Designing a nanobody against Msm_0894

The target was Msm_0894, a UPF0146 family protein from the archaeon Methanobrevibacter. The site considered here combined strands, helices and loops, with hydrophobic side chains lying among charged ones.

Target sequence: MWDDFAEFILTQATENPTRIVEIAVGKFDGVYQYLKRNENIEIIKTDILPNDDEVIKDDITNPNLELYENADIIYSIRPPSELQPHIERLSRKVDGTFIIKPLCNEDLNISSHKVKLKNYKKASFYIL

Starting nanobody: EVQLVESGGGLVQAGGSLRLSCVASGITVSKAILAWYRQPPGNERDWVATILRDNIIYADSVKGRFTVSRDNAKNTLYLQMNSLEPEDTATYYCWDNRNSIWGQGTLVTVSS

Predicted starting complex, target first:
């Protein structure tokens, strides 16, 4: 599942370099580490309450747009339900591809009809 | 072996300026994702700025006052700090994203 999700993101990494941001970083960093090992990928992580020094502090409800404006791919793994509308709002302000992988039994808290469910091998996620 | 060595810290009066240097070895500064962080006395380490090749992103608290640059020939990253305030007092660290390597830090003290 997680390898498939990371692999999907790599299939979308068509720029050289491809710039990626992970939003709402939890304790799991397997996808981040997988992507980071690829030389053509520049990836950073943001969160309002960083859990380690590598995470840039940013409040997605009032974001520093410069962190996201030149990103090709923005993704979030299991973002809290209350943050999901704000991620969707950010997706309307910047040009990058937004990908949300929710909890297995969680419906997205997003009212937009442009959200598309995607399946890639064993991974299921939404593209905004 | 990747190493980052910060220098240029010191005591400066409020309103003053200071330039910090981060000399890198084992990586190429022009190709790296590098960042400046700072740790105020008794506090957690705070993000200051990140350089992503041609893009430089600043924390709101330093935007307009701090400038990141690099000298590729010297493999060195710089932090130019202007209009310094006592709240800028901290140990400043250079960080390499790909290898997750920190420098040893350089202390900046801003006196009122």

Structures and outcomes were all computed, so every statement about binding is a prediction and not a measurement. Residues are numbered sequentially along each chain, without an antibody numbering scheme. Each step made a substitution in the nanobody and compared it with the parent sequence, the best design up to that point. The starting nanobody could not be placed on the target with confidence.

Step 1. Here was the takeaway for arginine 53 to leucine, in CDR2: predicted binding deteriorated. A long, positive side chain gave way to a shorter hydrophobic one, but neither version had a reliable placement, so no contact could explain the decline.

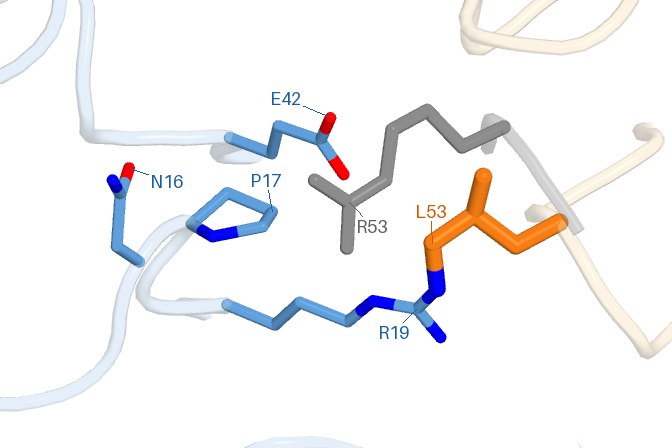
Arginine 53 to leucine near target Asn16, Pro17, Arg19 and Glu42, with the old side chain gray, the new one orange and target residues blue. These views use one predicted model apiece and draw its polar contacts as dashes; some don't hold up in repeat predictions, and the text doesn't count them.

Step 2. For arginine 98 to glycine, in CDR3, predicted binding to the target was lower. Glycine removes the side chain and frees the backbone, which may have loosened the loop, although the position of the nanobody remained uncertain.

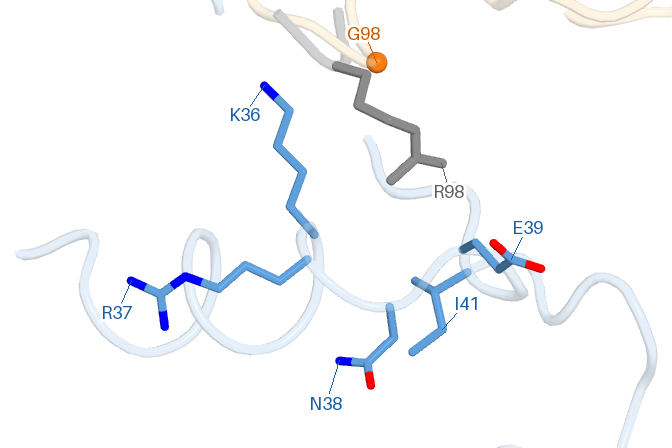
Arginine 98 to glycine, with target Lys36, Arg37, Asn38 and Glu39.

Step 3. Next came leucine 52 to isoleucine, in CDR2, and predicted binding held about steady. These isomers differ in where the side chain branches. Neither gave a dependable complex, and the parent sequence was kept.

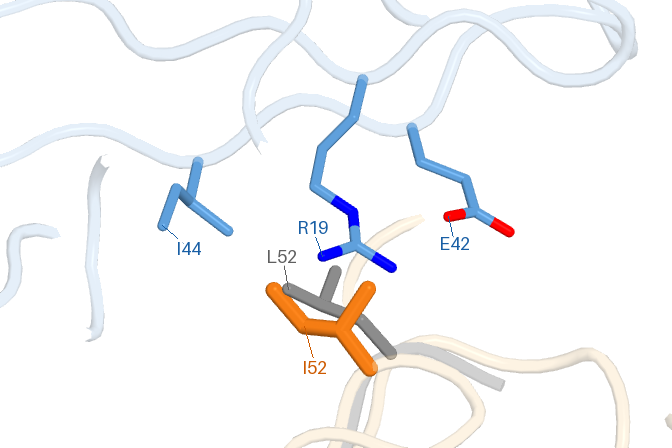
Leucine 52 to isoleucine, with target Arg19, Glu42 and Ile44.

Step 4. The takeaway for serine 100 to phenylalanine, in CDR3, was weaker predicted binding. A small hydrogen-bonding group became a bulky ring, with no trustworthy contacts on either side of the comparison.

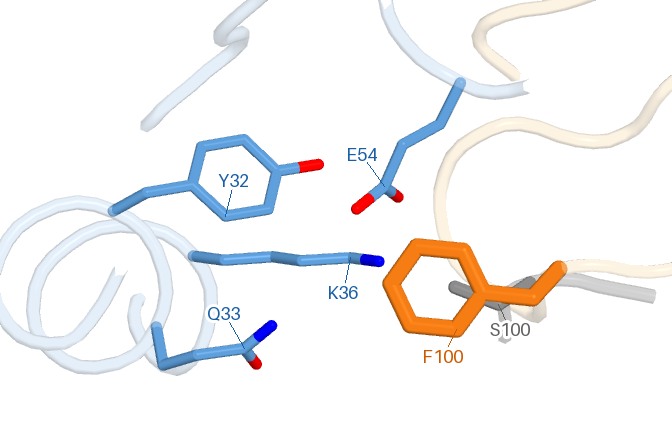
Serine 100 to phenylalanine, with target Tyr32, Gln33, Lys36 and Glu54.

Step 5. For leucine 52 to asparagine, computed binding was lower. Asparagine resembles leucine in shape but is polar, hinting that this CDR2 position preferred a hydrophobic residue. The binding geometry was still unresolved.

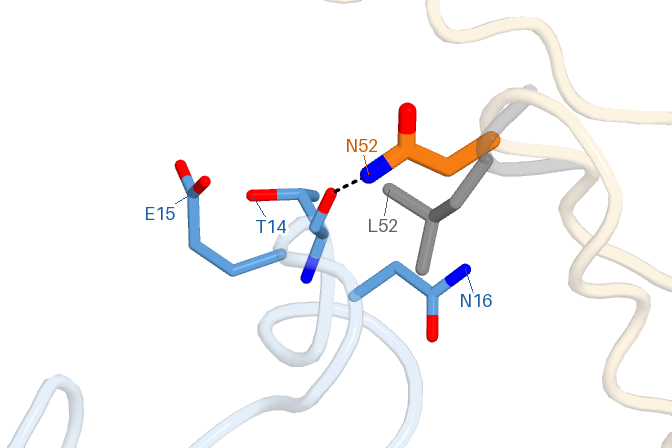
Leucine 52 to asparagine, with the old binder laid onto the new pose beside target Thr14, Glu15 and Asn16.

Step 6. When isoleucine 57 became phenylalanine, in CDR2, predicted binding worsened. The side chain stayed hydrophobic while growing larger and flatter. Without a credible complex, the cause remained open.

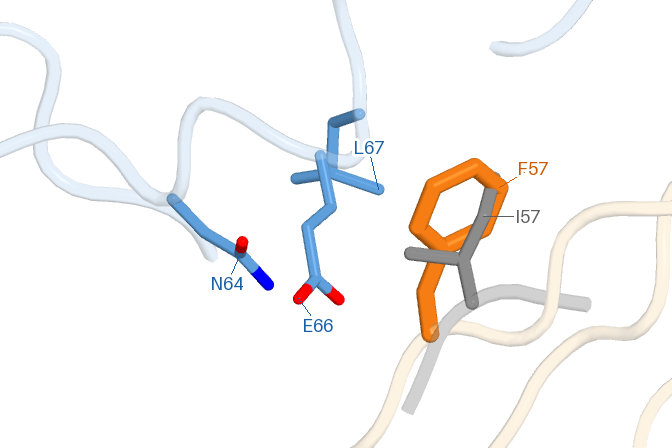
Isoleucine 57 to phenylalanine, with target Asn64, Glu66 and Leu67.

Step 7. With asparagine 97 to threonine, in CDR3, the takeaway was a decline in predicted binding. Threonine offers a hydroxyl close to the backbone in place of an amide, but neither model was secure enough to show whether that mattered.

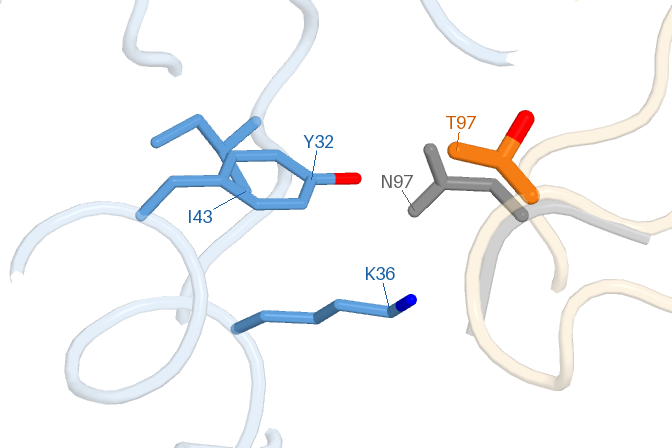
Asparagine 97 to threonine, with target Tyr32, Lys36 and Ile43.

Step 8. For leucine 52 to methionine, predicted binding was higher. The nanobody now settled into a confident position, with its Met52 resting against Glu42 on a target strand. Glutamate has a hydrocarbon stem beneath its charged tip, and the long, unbranched methionine may have reached it more easily than leucine, isoleucine or asparagine could. This variant became the parent sequence.

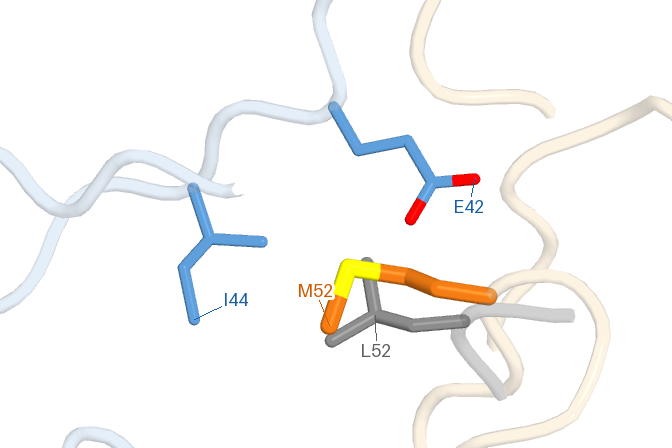
Leucine 52 to methionine, with target Glu42 and Ile44.

Step 9. Then came isoleucine 33 to leucine, in CDR1, and predicted binding improved greatly. Both side chains touched target Glu42, and the contact changes lay elsewhere. Binder Met52 reached target Arg19, while binder Arg53 exchanged its packing against Glu42 for a hydrogen bond from its own backbone. Binder Arg98 lost a hydrogen bond to the backbone of target Ile41. Moving the branch away from the backbone may have let the neighboring CDR2 seat better. Leu33 was carried forward.

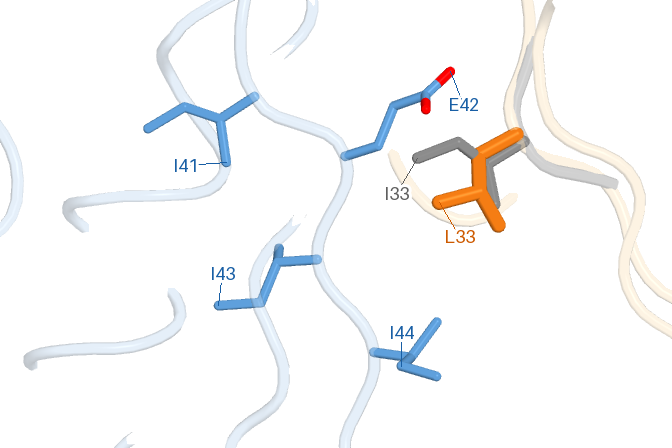
Isoleucine 33 to leucine, with target Ile41, Glu42, Ile43 and Ile44.

Step 10. The takeaway for isoleucine 57 to methionine was poorer predicted binding. Methionine kept isoleucine's contacts with Glu66 and Leu67 on a target helix and also reached target Ile44. Binder Tyr58 and Arg98 gained hydrogen bonds, but the binder lost the Arg53 backbone bond to target Glu42 and the Asp54 salt bridge to target Arg19. Those losses apparently outweighed the additions.

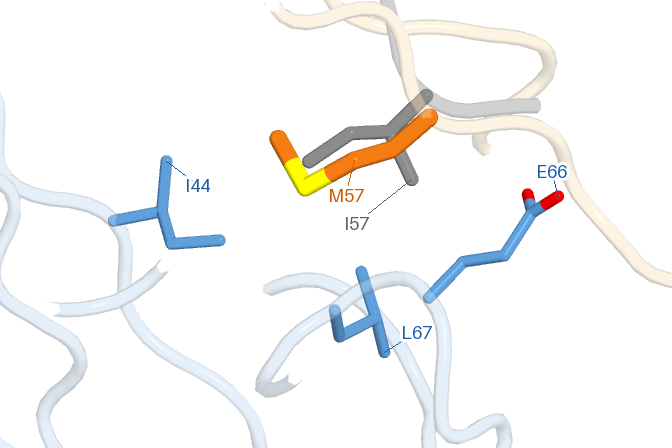
Isoleucine 57 to methionine, with target Ile44, Glu66 and Leu67.

Step 11. For leucine 33 to lysine, predicted binding was far lower. Leucine had lain against target Glu42, whereas the lysine variant had no reliable placement at all. A positive charge beside a glutamate can look attractive, but this position seemed to need hydrophobic contact.

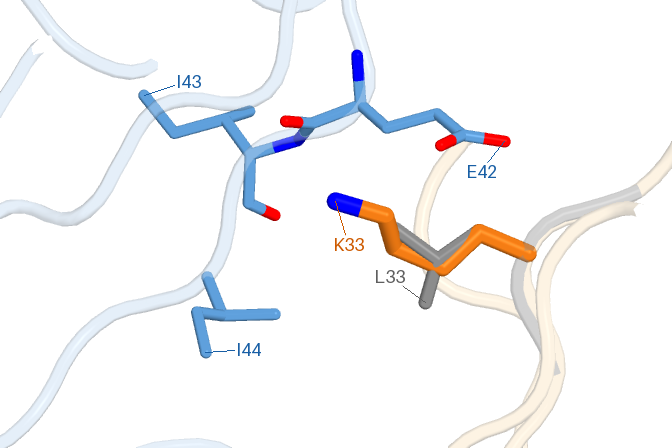
Leucine 33 to lysine, with the variant laid onto the earlier design's pose beside target Glu42, Ile43 and Ile44.

Step 12. When methionine 52 became isoleucine, predicted binding worsened sharply. Methionine had spanned target Arg19 and Glu42, while isoleucine touched only Arg19. The hydrogen bonds from the binder's Arg53 backbone to target Glu42 and from binder Asn97 to target Tyr32 disappeared, although binder Ser100 gained one to target Glu54. As in step 8, methionine's reach appeared to matter.

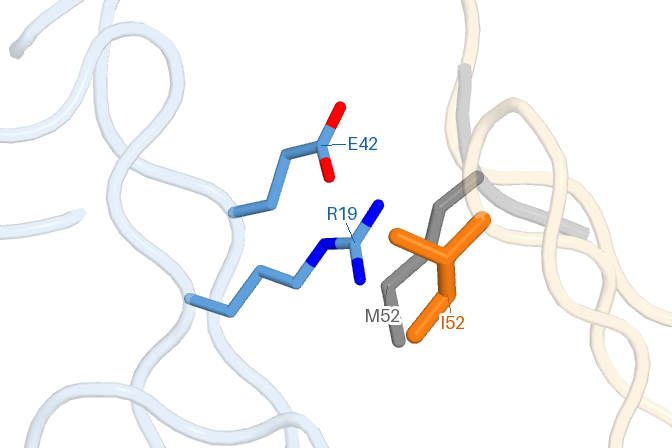
Methionine 52 to isoleucine, with target Arg19 and Glu42.

Step 13. Here was the takeaway for asparagine 97 to glutamine: predicted binding deteriorated. Asparagine had hydrogen-bonded to target Tyr32, to the backbone of target Ile43 and, through its own backbone, to target Lys36. Glutamine kept the Ile43 bond and leaned on that residue but lost the others, while binder Ser100 gained a bond to target Glu54. With threonine also disfavored, the position probably needed an amide at asparagine's length.

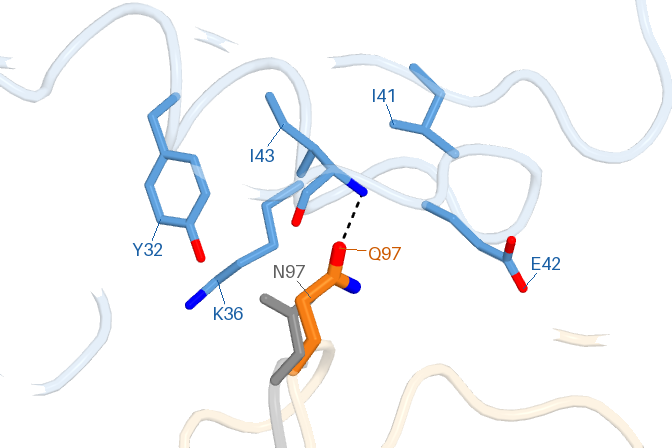
Asparagine 97 to glutamine, with target Tyr32, Lys36, Glu42 and Ile43.

Step 14. For serine 100 to tryptophan, computed binding was much lower. Serine had formed a hydrogen bond with target Lys36, and with tryptophan the complex could no longer be modelled confidently. Together with phenylalanine in step 4, this suggested a polar spot with little room for a ring.

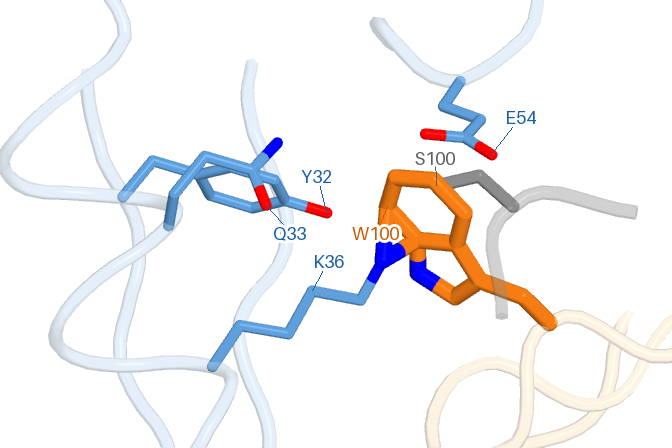
Serine 100 to tryptophan, with target Tyr32, Gln33, Lys36 and Glu54.

Step 15. Next was tryptophan 95 to arginine, at the base of CDR3, and predicted binding fell steeply. Arginine preserved tryptophan's packing against target Glu54 and added a salt bridge to it. Binder Tyr37, Arg53 and Arg98 gained hydrogen bonds, but binder Tyr58 lost its backbone bond to target Asn64, and binder Asn97 lost target Tyr32. The broad, rigid ring may have supported the interface in a way that an ion pair could not.

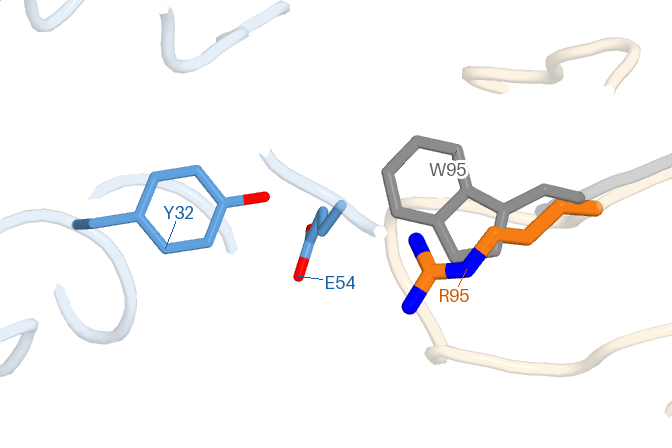
Tryptophan 95 to arginine, with target Tyr32 and Glu54.

Step 16. The takeaway for threonine 50 to valine, in CDR2, was stronger predicted binding. Threonine had only grazed target Ile56, whereas valine sat against it. Replacing a hydroxyl with a methyl preserves shape and probably suited this hydrophobic neighbor. Binder Met52 also reached target Ile44, and binder Tyr37 and Trp47 gained hydrogen bonds to the target backbone at Asp53 and Lys57, respectively. Val50 joined the parent sequence.

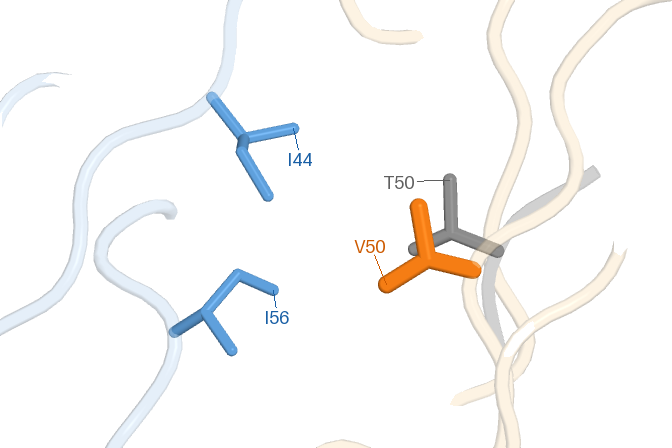
Threonine 50 to valine, with target Ile44 and Ile56.

Step 17. For leucine 33 to tryptophan, predicted binding was far lower. Tryptophan added target Ile43 to leucine's contacts with Glu42 and Ile44, and binder Asn55 gained a hydrogen bond to target Asn70. However, binder Met52 lost touch with target Arg19 and Ile44, suggesting that the large ring crowded out its neighbor.

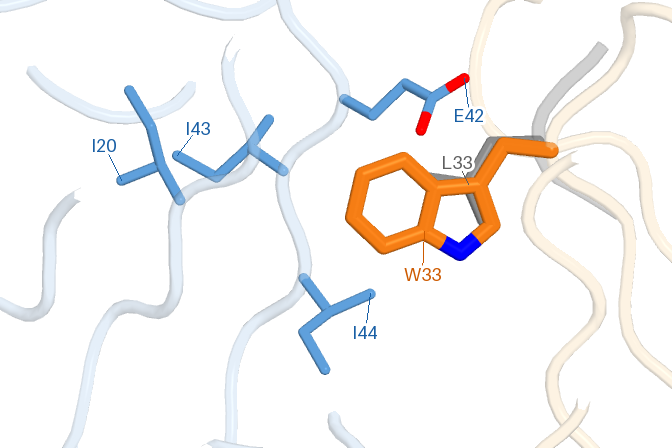
Leucine 33 to tryptophan, with target Ile20, Glu42, Ile43 and Ile44.

Step 18. When leucine 33 became phenylalanine, predicted binding worsened. This ring also extended leucine's contacts to target Ile43, and binder Met52 lost target Ile44 while keeping Arg19. The penalty was smaller than for tryptophan, consistent with less crowding from a smaller ring.

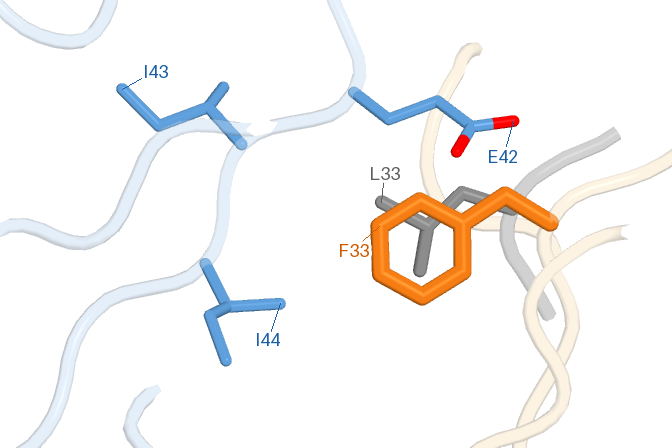
Leucine 33 to phenylalanine, with target Glu42, Ile43 and Ile44.

Step 19. The takeaway for asparagine 55 to aspartate, in CDR2, was that predicted binding stayed about the same. Asparagine had only brushed target Asn70, while aspartate hydrogen-bonded to it and formed a salt bridge with target Arg19. The cost of stripping water from the new charge may have offset these gains. The parent sequence was retained.

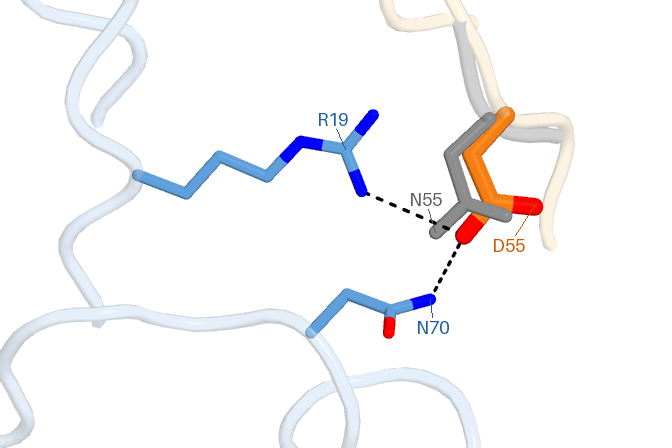
Asparagine 55 to aspartate, with target Arg19 and Asn70.

The best design combined leucine 52 to methionine, isoleucine 33 to leucine and threonine 50 to valine. It had a confidently modelled interface and far better predicted binding than the starting nanobody.

Final nanobody: EVQLVESGGGLVQAGGSLRLSCVASGITVSKALLAWYRQPPGNERDWVAVIMRDNIIYADSVKGRFTVSRDNAKNTLYLQMNSLEPEDTATYYCWDNRNSIWGQGTLVTVSS

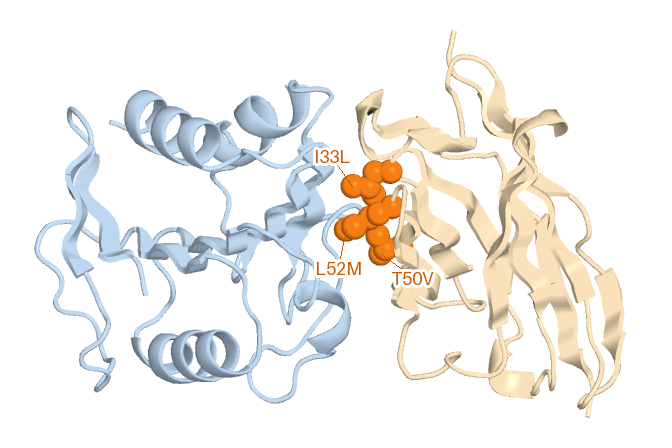
The whole final complex, with the target pale blue, the binder pale orange and the side chains that differ from the start as orange spheres.

For this target, the predictions favored well-fitted hydrophobic side chains around its Glu42, Ile44 and Ile56. The binder did best with leucine at 33 against Glu42 and Ile44, flexible methionine at 52 spanning those residues and Arg19, and valine at 50 against Ile56. Isoleucine was preferred at binder position 57, beside target Glu66 and Leu67, as was tryptophan at 95, against target Glu54.

Around these, the predictions favored short polar residues: binder Asn97 bonding to target Tyr32 and Lys36, and binder Ser100 to Lys36 and Glu54. Arginine was preferred at binder positions 53 and 98, which finally lay against target Pro17 and Glu39, though each was tested only before the complex was well defined. Other modelled contacts were never varied, including binder Trp47 against target Ile56, Lys57 and Leu67, and salt bridges from binder Arg45, Asp54 and Lys63 to target Asp53, Arg19 and Glu66, respectively.

The predictions argued against rings at binder positions 33, 57 and 100, lysine or isoleucine at 33, shorter branched residues at 52, methionine at 57, arginine at 95, and threonine or glutamine at 97. Extra contacts and new salt bridges did not by themselves improve predicted binding, and the favored side chains were those that fitted while leaving their neighbors' main contacts intact.